Student: The target is tRNA-specific adenosine deaminase, with this sequence: MSIIYVPREALSKWDARFIELAEHVAGWSKGPRKRVGAAIVRPNRSIASLGYNGPPRGFDDAVFLNMTRDEQHAVAIHAEDNAIRQAAPGEDLSACTLYVSPLFPCAICADRIVRAGIRRVVAYCGHISPDWRASADEAERIFNQAGVECLFTMD

The starting design is a 74-residue minibinder: DSSDEEYIRLNKEAMYAYERLKKLKEKAKKGKASDSDIREMRRLLKELRRLLPFMLPKVQKVLRKFAKEVEKAI

The two are predicted to dock like this:
């Protein structure tokens, strides 16, 4: 079994701390829309990488902030993807845990997470949609098929 | 693989019941729960308890404690 949904209060001390770190990093985001943060953490609890949603590295912040929302969406990169991109070349991510808050990874990011070799994901979602229970989730299928351990939390 | 999908489905049902019960429990604690709210709490609590044996042990522990809190609020 690779995917587990639990109450957020069931997280271990360190998983809870790193979800809080991802939440803090989310606060650095300028959008668009939901502000999301991610942290990639090594087994020794050092930080391999941080990411938040926003324009690619090197993109001019002033240009981004003056774009329309549709233009911002066209260039913005998800927090998970930014964290993966910013990890050191050659970093062995297979031993790391990816922490994400306050959204569960989408299917596109699930594919990227698997391709990056990450084997453990802990995420918090602050708002569960009405159809979440009933719908087949492509991200769940991708993680489950790849054997990625996922600890997905909610309030 | 099909057993993993079944676990995820049951886990999501348990978490749906949990989330709904948290909201109703807070309403009941404030004295604002209707008779229909209390009936829904009893139904969801029964469903949550039915699902517990299928959950992993640490999930069971958290949800059993929560179920006791719900019972006290009814």
């Amino acid at each position: 079994m690779s995917i587990i949904y639990v109450p957020r209060e069931a997280l271990s001390k360190w998983d809870a701390r790193f979800i809080e770190l991802a939440e803090h990093v989310a606060g650095w985001s300028k959008g668009p829309r939901k502000r999301v943060g991610a942290a990639i953490v090594r087994p020794n609890r050092s930080i391999a990488s941080l990411g938040y949603n926003g324009p690619p590295r090197g993109f001019d912040d002033a240009v981004f902030l003056n774009m329309t929302r549709d233009e911002q969406h066209a260039v913005a990169i998800h927090a998970e993807d930014n964290a993966i991109r910013q990890a050191a070349p050659g970093e062995d991510l297979s031993a790391c845990t990816l922490y994400v808050s306050p959204l569960f990874p989408c299917a596109i990011c699930a594919d990227r997470i698997v391709r990056a070799g990450i084997r453990r994901v802990v995420a918090y979602c602050g708002h569960i949609s009405p159809d979440w229970r009933a719908s087949a989730d492509e991200a769940e299928r991708i993680f489950n098929q790849a054997g990625v351990e996922c600890l997905f939390t909610m309030d | 693989d099909s057993s993993d999908e079944e676990y995820i489905r049951l886990n999501k049902e348990a978490m749906y019941a949990y989330e709904r019960l948290k909201k109703l429990k807070e309403k009941a604690k404030k004295g604002k729960a209707s008779d229909s709210d209390i009936r829904e709490m009893r139904r969801l609590l029964k469903e949550l308890r039915r699902l517990l044996p299928f959950m992993l042990p640490k999930v069971q522990k958290v949800l059993r404690k929560f179920a006791k809190e719900v019972e006290k609020a009814i």

Where do they meet?

Tutor: Mostly along the binder's first helix. Its D4, Y7, I8 and N11 line the target's N-terminal segment, M1 to Y5. Binder K12, E13 and Y16 face target R133, while M15, Y18 and K22 lie around target P7, M154 and D155. Further along the binder, L56, V59 and V62 cover target I4, V6, P7 and A10. All structures and effects on binding here come from computation, not experiment.

Student: With the best design so far as the parent sequence, how would Y18W+K22V fare?

Tutor: Likely worse. Tryptophan keeps tyrosine's contacts with target P7 and D155 and adds M154, but gives up the hydrogen bond to E9. The short valine loses lysine's contact with target D155. Either loss could matter.

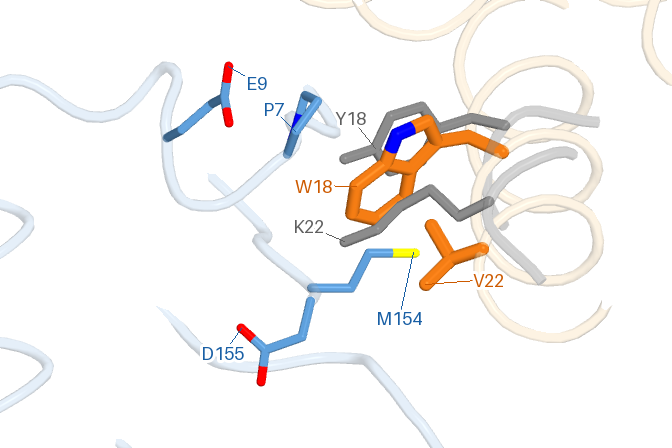
Y18W+K22V near target P7, E9, M154 and D155, with old side chains gray, new ones orange and target residues blue. Dashes in these pictures mark polar contacts in a single prediction; the description keeps to bonds found in a majority of the models.

Student: Does Y16R+L56M weaken binding?

Tutor: Yes, greatly, in the prediction. Binder Y16 rests against target R133, and arginine puts a positive charge beside that positive side chain. Repulsion is a plausible cause, though the loop also changes, with methionine keeping leucine's contact with target I4 and adding M1.

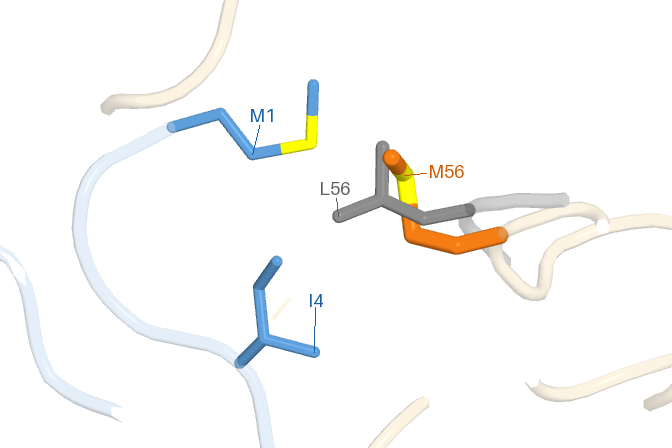
L56M with target M1 and I4.

Student: Is M15W+K22N expected to keep, gain or lose binding?

Tutor: To lose a great deal, and the complex cannot be modelled reliably. Binder M15 normally nestles among target Y5, V6, P7, W132 and M154. A rigid tryptophan may be too bulky there, but K22, which meets target D155, is replaced too.

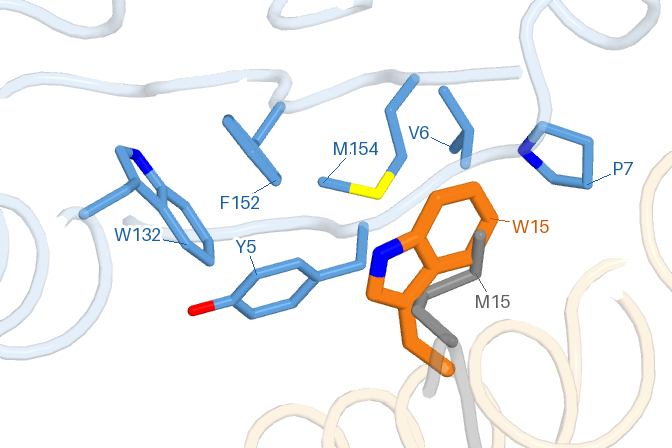
M15W among target Y5, V6, P7, W132 and M154.

Student: Is E13Y+L56I a stronger binder than the parent sequence?

Tutor: No, it is predicted to be weaker. Tyrosine still touches target R133 but cannot form glutamate's salt bridge. Isoleucine meets target I4 as leucine does, so the contacts leave open whether lost charge or altered shape matters more.

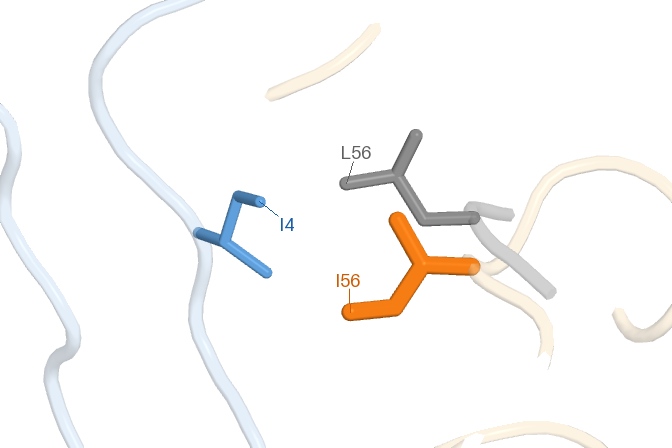
L56I beside target I4.

Student: How would the binder do with D4L+Y7I?

Tutor: Likely far worse, with no trustworthy placement on the target. Both original residues lie against target M1. Aspartate also suits the start of a helix, so leucine might unsettle the binder itself, but that is conjecture.

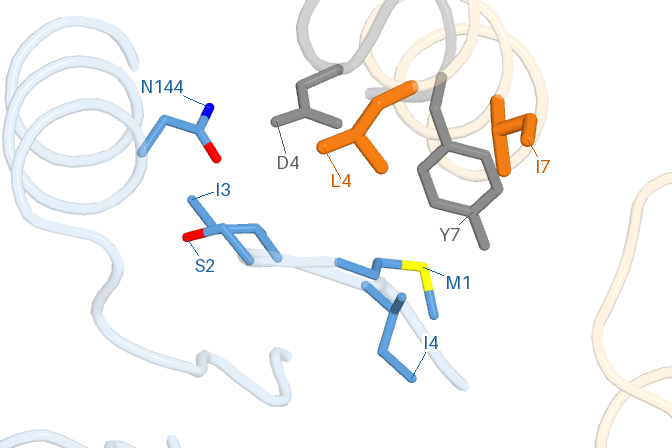
D4L+Y7I near target M1 to I4 and N144.

Student: Does D4P+K58R cost any binding?

Tutor: Yes, the predicted loss is large. Proline gives up aspartate's contact with target M1 and only grazes N144. Binder K58 has no lasting partner, and arginine merely brushes target A10 and L151, apparently offering little in return.

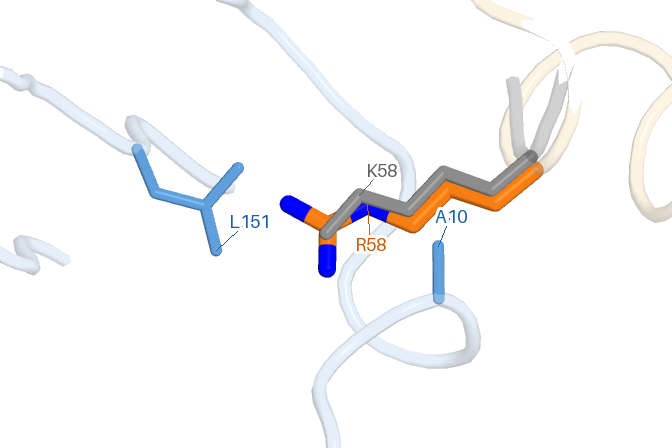
K58R near target A10 and L151.

Student: What should I expect from D1S+E13G?

Tutor: Binding is likely to stay about the same. Binder position 1 skims target N144 either way. Glycine removes the salt bridge to target R133, which suggests that this pairing is dispensable, and that its loss alone may not explain E13Y+L56I.

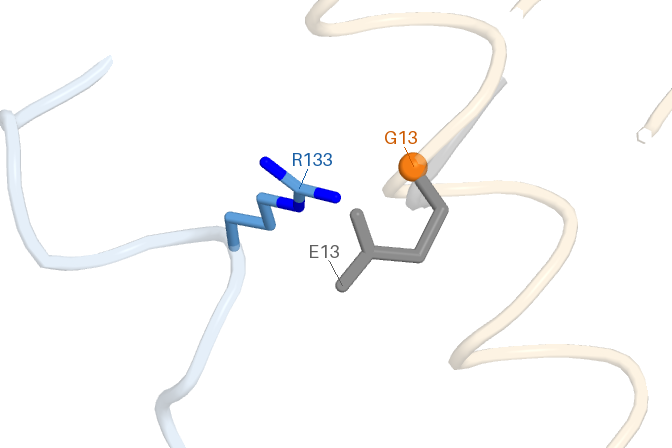
E13G beside target R133.

Student: Does E13S+Y18V bind more strongly?

Tutor: No, the prediction is weaker binding. Serine lets go of target R133, and valine loses tyrosine's contacts with P7, E9 and D155. Since glycine is tolerated at binder position 13, the missing aromatic ring is the likelier cause.

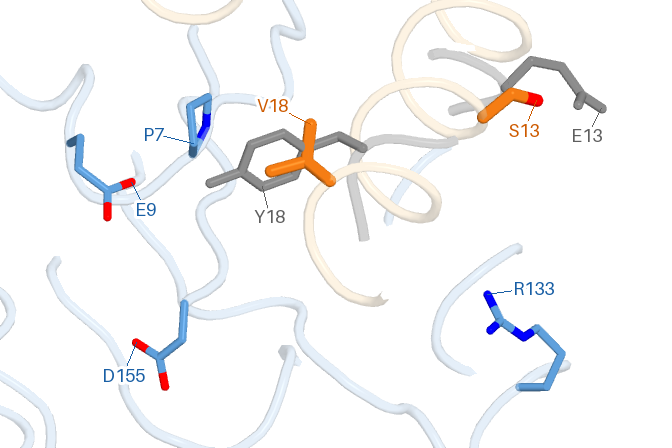
E13S+Y18V with target P7, E9, R133 and D155.

Student: How would Y18W+E19V compare with the parent sequence?

Tutor: Likely better, and it becomes the new parent sequence. Tryptophan again trades the hydrogen bond to target E9 for contact with M154. Binder E19 has no stable partner, whereas valine also meets M154, a good nonpolar match for methionine. Binder Y16 now reaches target P130 too. Y18W also occurs in a losing mutant, so its companion mutation seems to matter.

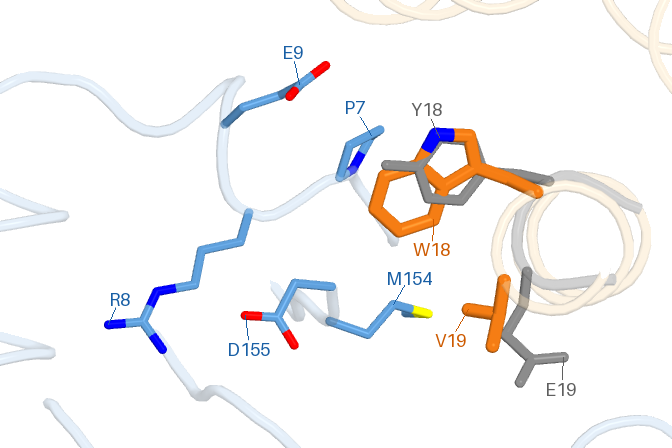
Y18W+E19V near target P7, E9, M154 and D155.

Student: Does adding D4E+N11T weaken binding?

Tutor: Yes, sharply, as computed. Glutamate keeps the charge but leaves target M1, only brushing S2 and N144. Threonine preserves asparagine's hydrogen bond to the backbone of target Y5. Binder Y16 slips off target P130, but these small shifts hardly explain so large a drop.

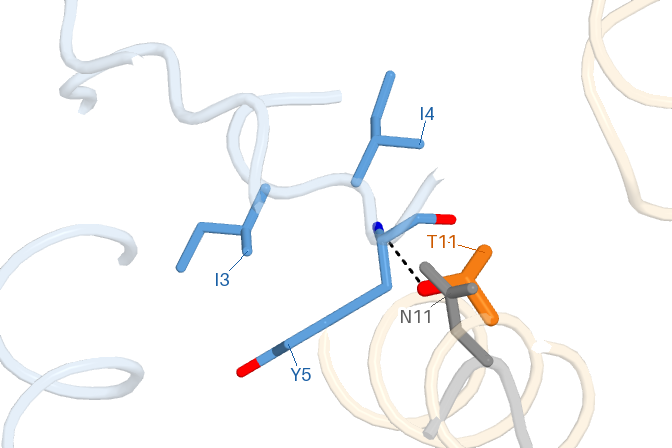
N11T beside target I3, I4 and Y5.

Student: Would N11T+M15V keep, gain or lose binding?

Tutor: It is likely to lose binding. Threonine retains the backbone bond and adds target I4, while valine keeps methionine's neighbours in this parent sequence. However, binder K12 loses its hydrogen bond to the backbone of target W132 and its contact with E140. Shorter, branched side chains may seat the helix differently.

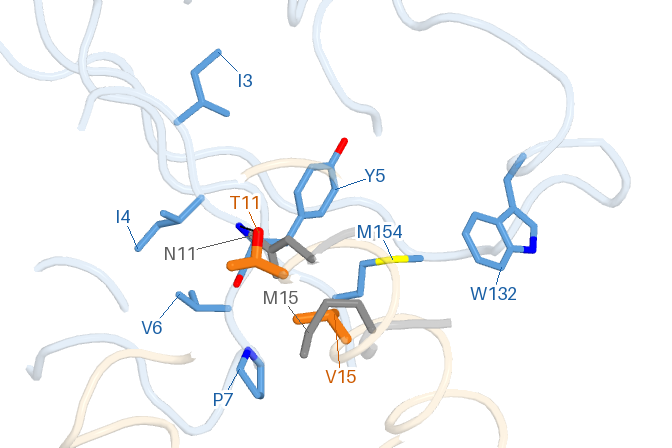
N11T+M15V with target I3 to P7, W132 and M154.

Student: Is Y7W+K58W a stronger binder?

Tutor: No, it is predicted to be much weaker. W7 touches target M1 as tyrosine does, and W58 gains V6 and A10 where lysine has no regular contact. Meanwhile, binder K12 pulls away from target W132 and E140, so the added bulk may displace a more useful interaction.

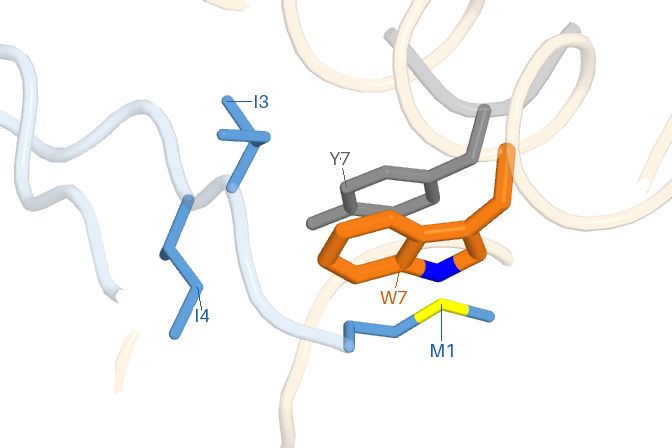
Y7W near target M1, I3 and I4.

Student: How would the binder fare carrying E13S+Y16W?

Tutor: Likely better, so both mutations join Y18W+E19V in the parent sequence. Serine gives up the salt bridge to target R133. Tryptophan keeps tyrosine's contacts with target P130 and R133 and spreads onto I128 and S129. Its broader ring plausibly suits this patch, though serine may contribute too.

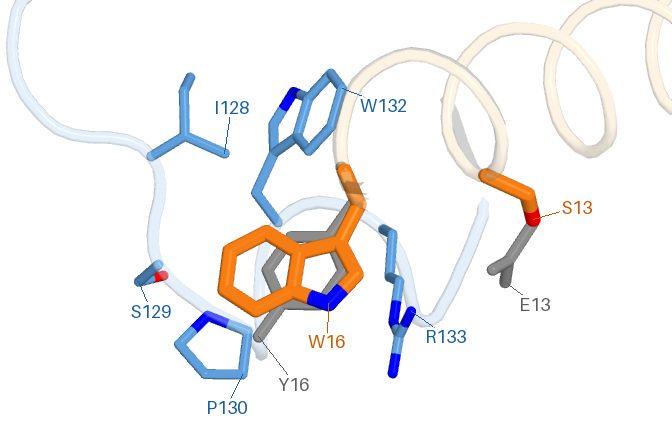
E13S+Y16W with target I128, S129, P130, W132 and R133.

Student: Does I8T+N11T hurt binding?

Tutor: Yes, according to the prediction. T8 keeps isoleucine's contact with target I3, hydrogen-bonds to its backbone and touches Y5, while T11 adds I4. Yet binder K12 loses its backbone bond to target W132, and binder M15, which touches W132 in this parent sequence, lets go. An extra hydrogen bond need not repay such losses.

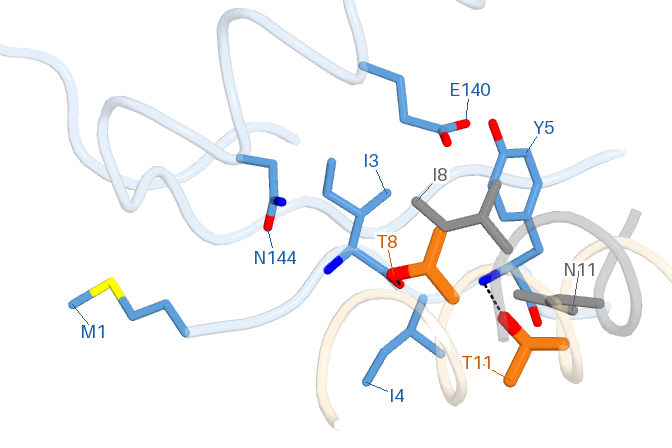
I8T+N11T near target M1, I3, I4 and Y5.

Student: Is M15V+L56P expected to hold its binding?

Tutor: No, it is likely to lose some. Valine still meets target Y5, V6 and M154 but falls short of P7 and W132, and binder W18 loses target M154. Proline keeps the loop's contact with target I4. Underfilling methionine's space is a reasonable explanation, although proline also restricts the backbone.

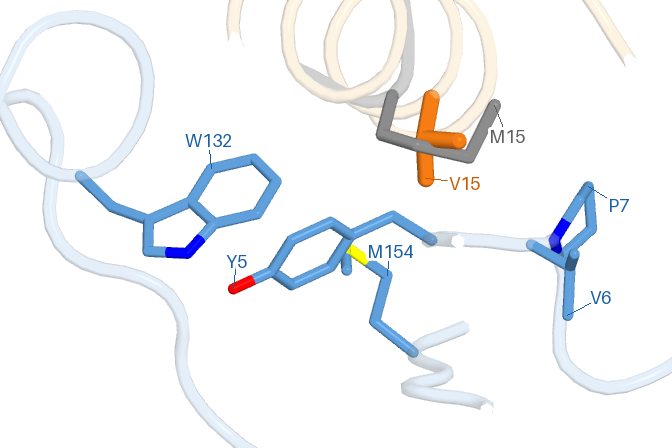
M15V among target Y5, V6, P7, W132 and M154.

Student: Is N11T+R49K stronger than the parent sequence?

Tutor: No, it is computed to be far weaker. Binder position 49, in the second helix, has no sustained target contact with either residue, which points toward N11T. Threonine still bonds to the backbone of target Y5, but binder K12 loses its bond to W132 and pairs with target D137. Branching close to the backbone may shift the helix, though an indirect effect of R49K remains possible.

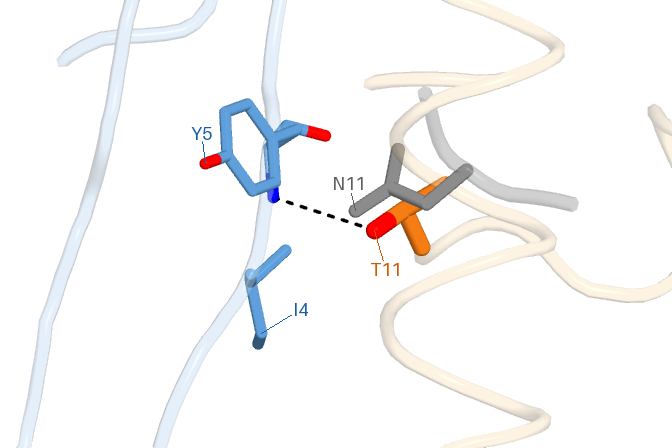
N11T beside target I4 and Y5.

Student: Where would Y7H+M15H stand?

Tutor: Likely far below the parent sequence. H7 keeps the contact with target M1. H15 gains a hydrogen bond to the backbone of target M154 but loses W132, as does binder K12. A polar ring may suit this largely nonpolar site less well than flexible methionine.

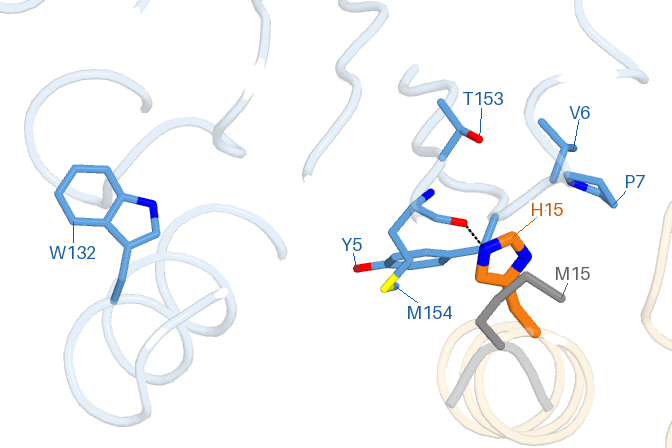
M15H with target Y5, V6, P7, W132 and M154.

Student: Does N11T+W16M weaken binding?

Tutor: Yes, the modelled drop is steep. Methionine abandons tryptophan's patch of target I128, S129, P130 and R133 for M154. Threonine keeps its bond to target Y5, but binder K12 and M15 both leave target W132. Other N11T mutants also lose, so the missing ring cannot take all the blame.

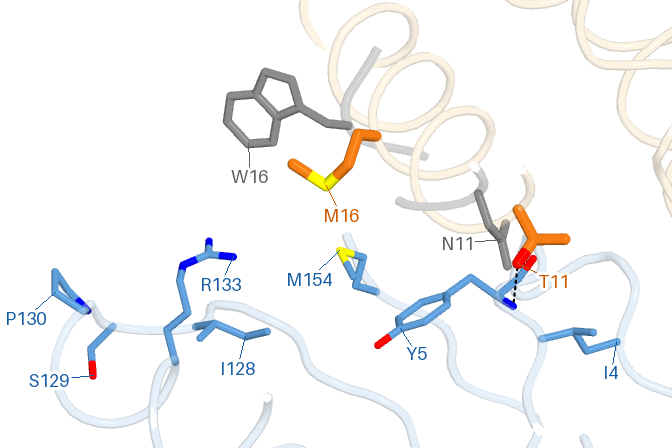
N11T+W16M with target I4, Y5, I128, S129, P130 and R133.

Student: Will I8M+K12L keep, gain or lose binding?

Tutor: It is likely to lose heavily. M8 keeps target I3 and adds Y5. Leucine retains lysine's contacts with target Y5, W132 and R133, but has no charged tip for the salt bridge to E140, and the backbone bond to W132 disappears. Nonpolar contact alone seems insufficient here, though I8M may share the cost.

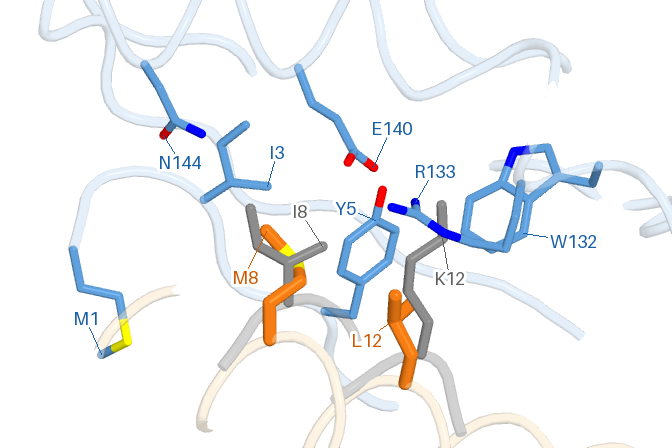
I8M+K12L near target I3, Y5, W132, R133 and E140.

Student: Which design comes out best overall?

Tutor: The one carrying E13S+Y16W+Y18W+E19V, predicted to bind better than the starting design, with a confidently modelled interface: DSSDEEYIRLNKSAMWAWVRLKKLKEKAKKGKASDSDIREMRRLLKELRRLLPFMLPKVQKVLRKFAKEVEKAI

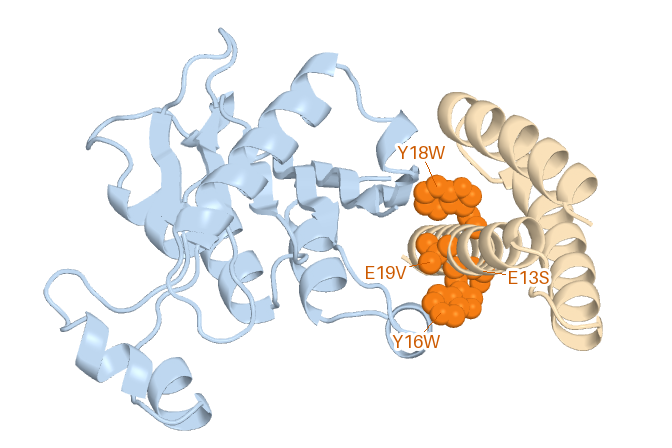
The whole final complex, with the target pale blue, the binder pale orange and side chains that differ from the start as orange spheres.

Student: What does this target want from a binder?

Tutor: The predictions favor a first helix with polar anchors and well-fitted nonpolar side chains, although paired mutations make individual credit uncertain. Binder N11 bonds to the backbone of target Y5, K12 links target W132 and E140, and flexible M15 fills the space among Y5, V6, P7, W132 and M154.

Around these, the favored binder has a broad aromatic at 16 for target I128 to P130 and R133, another at 18 for P7, M154 and D155, and a small nonpolar residue at 19 for M154. Position 13 can be small and uncharged. Binder D4, Y7 and I8 are best kept along the target's N-terminus, K22 beside D155, and L56, V59 and V62 against I4 to P7.

The predictions argue against threonine at binder position 11, removing the charge at 12, short, bulky or polar replacements at 15, and a positive charge at 16 beside target R133. New contacts are also a poor bargain when they come with binder K12 losing its hold on target W132.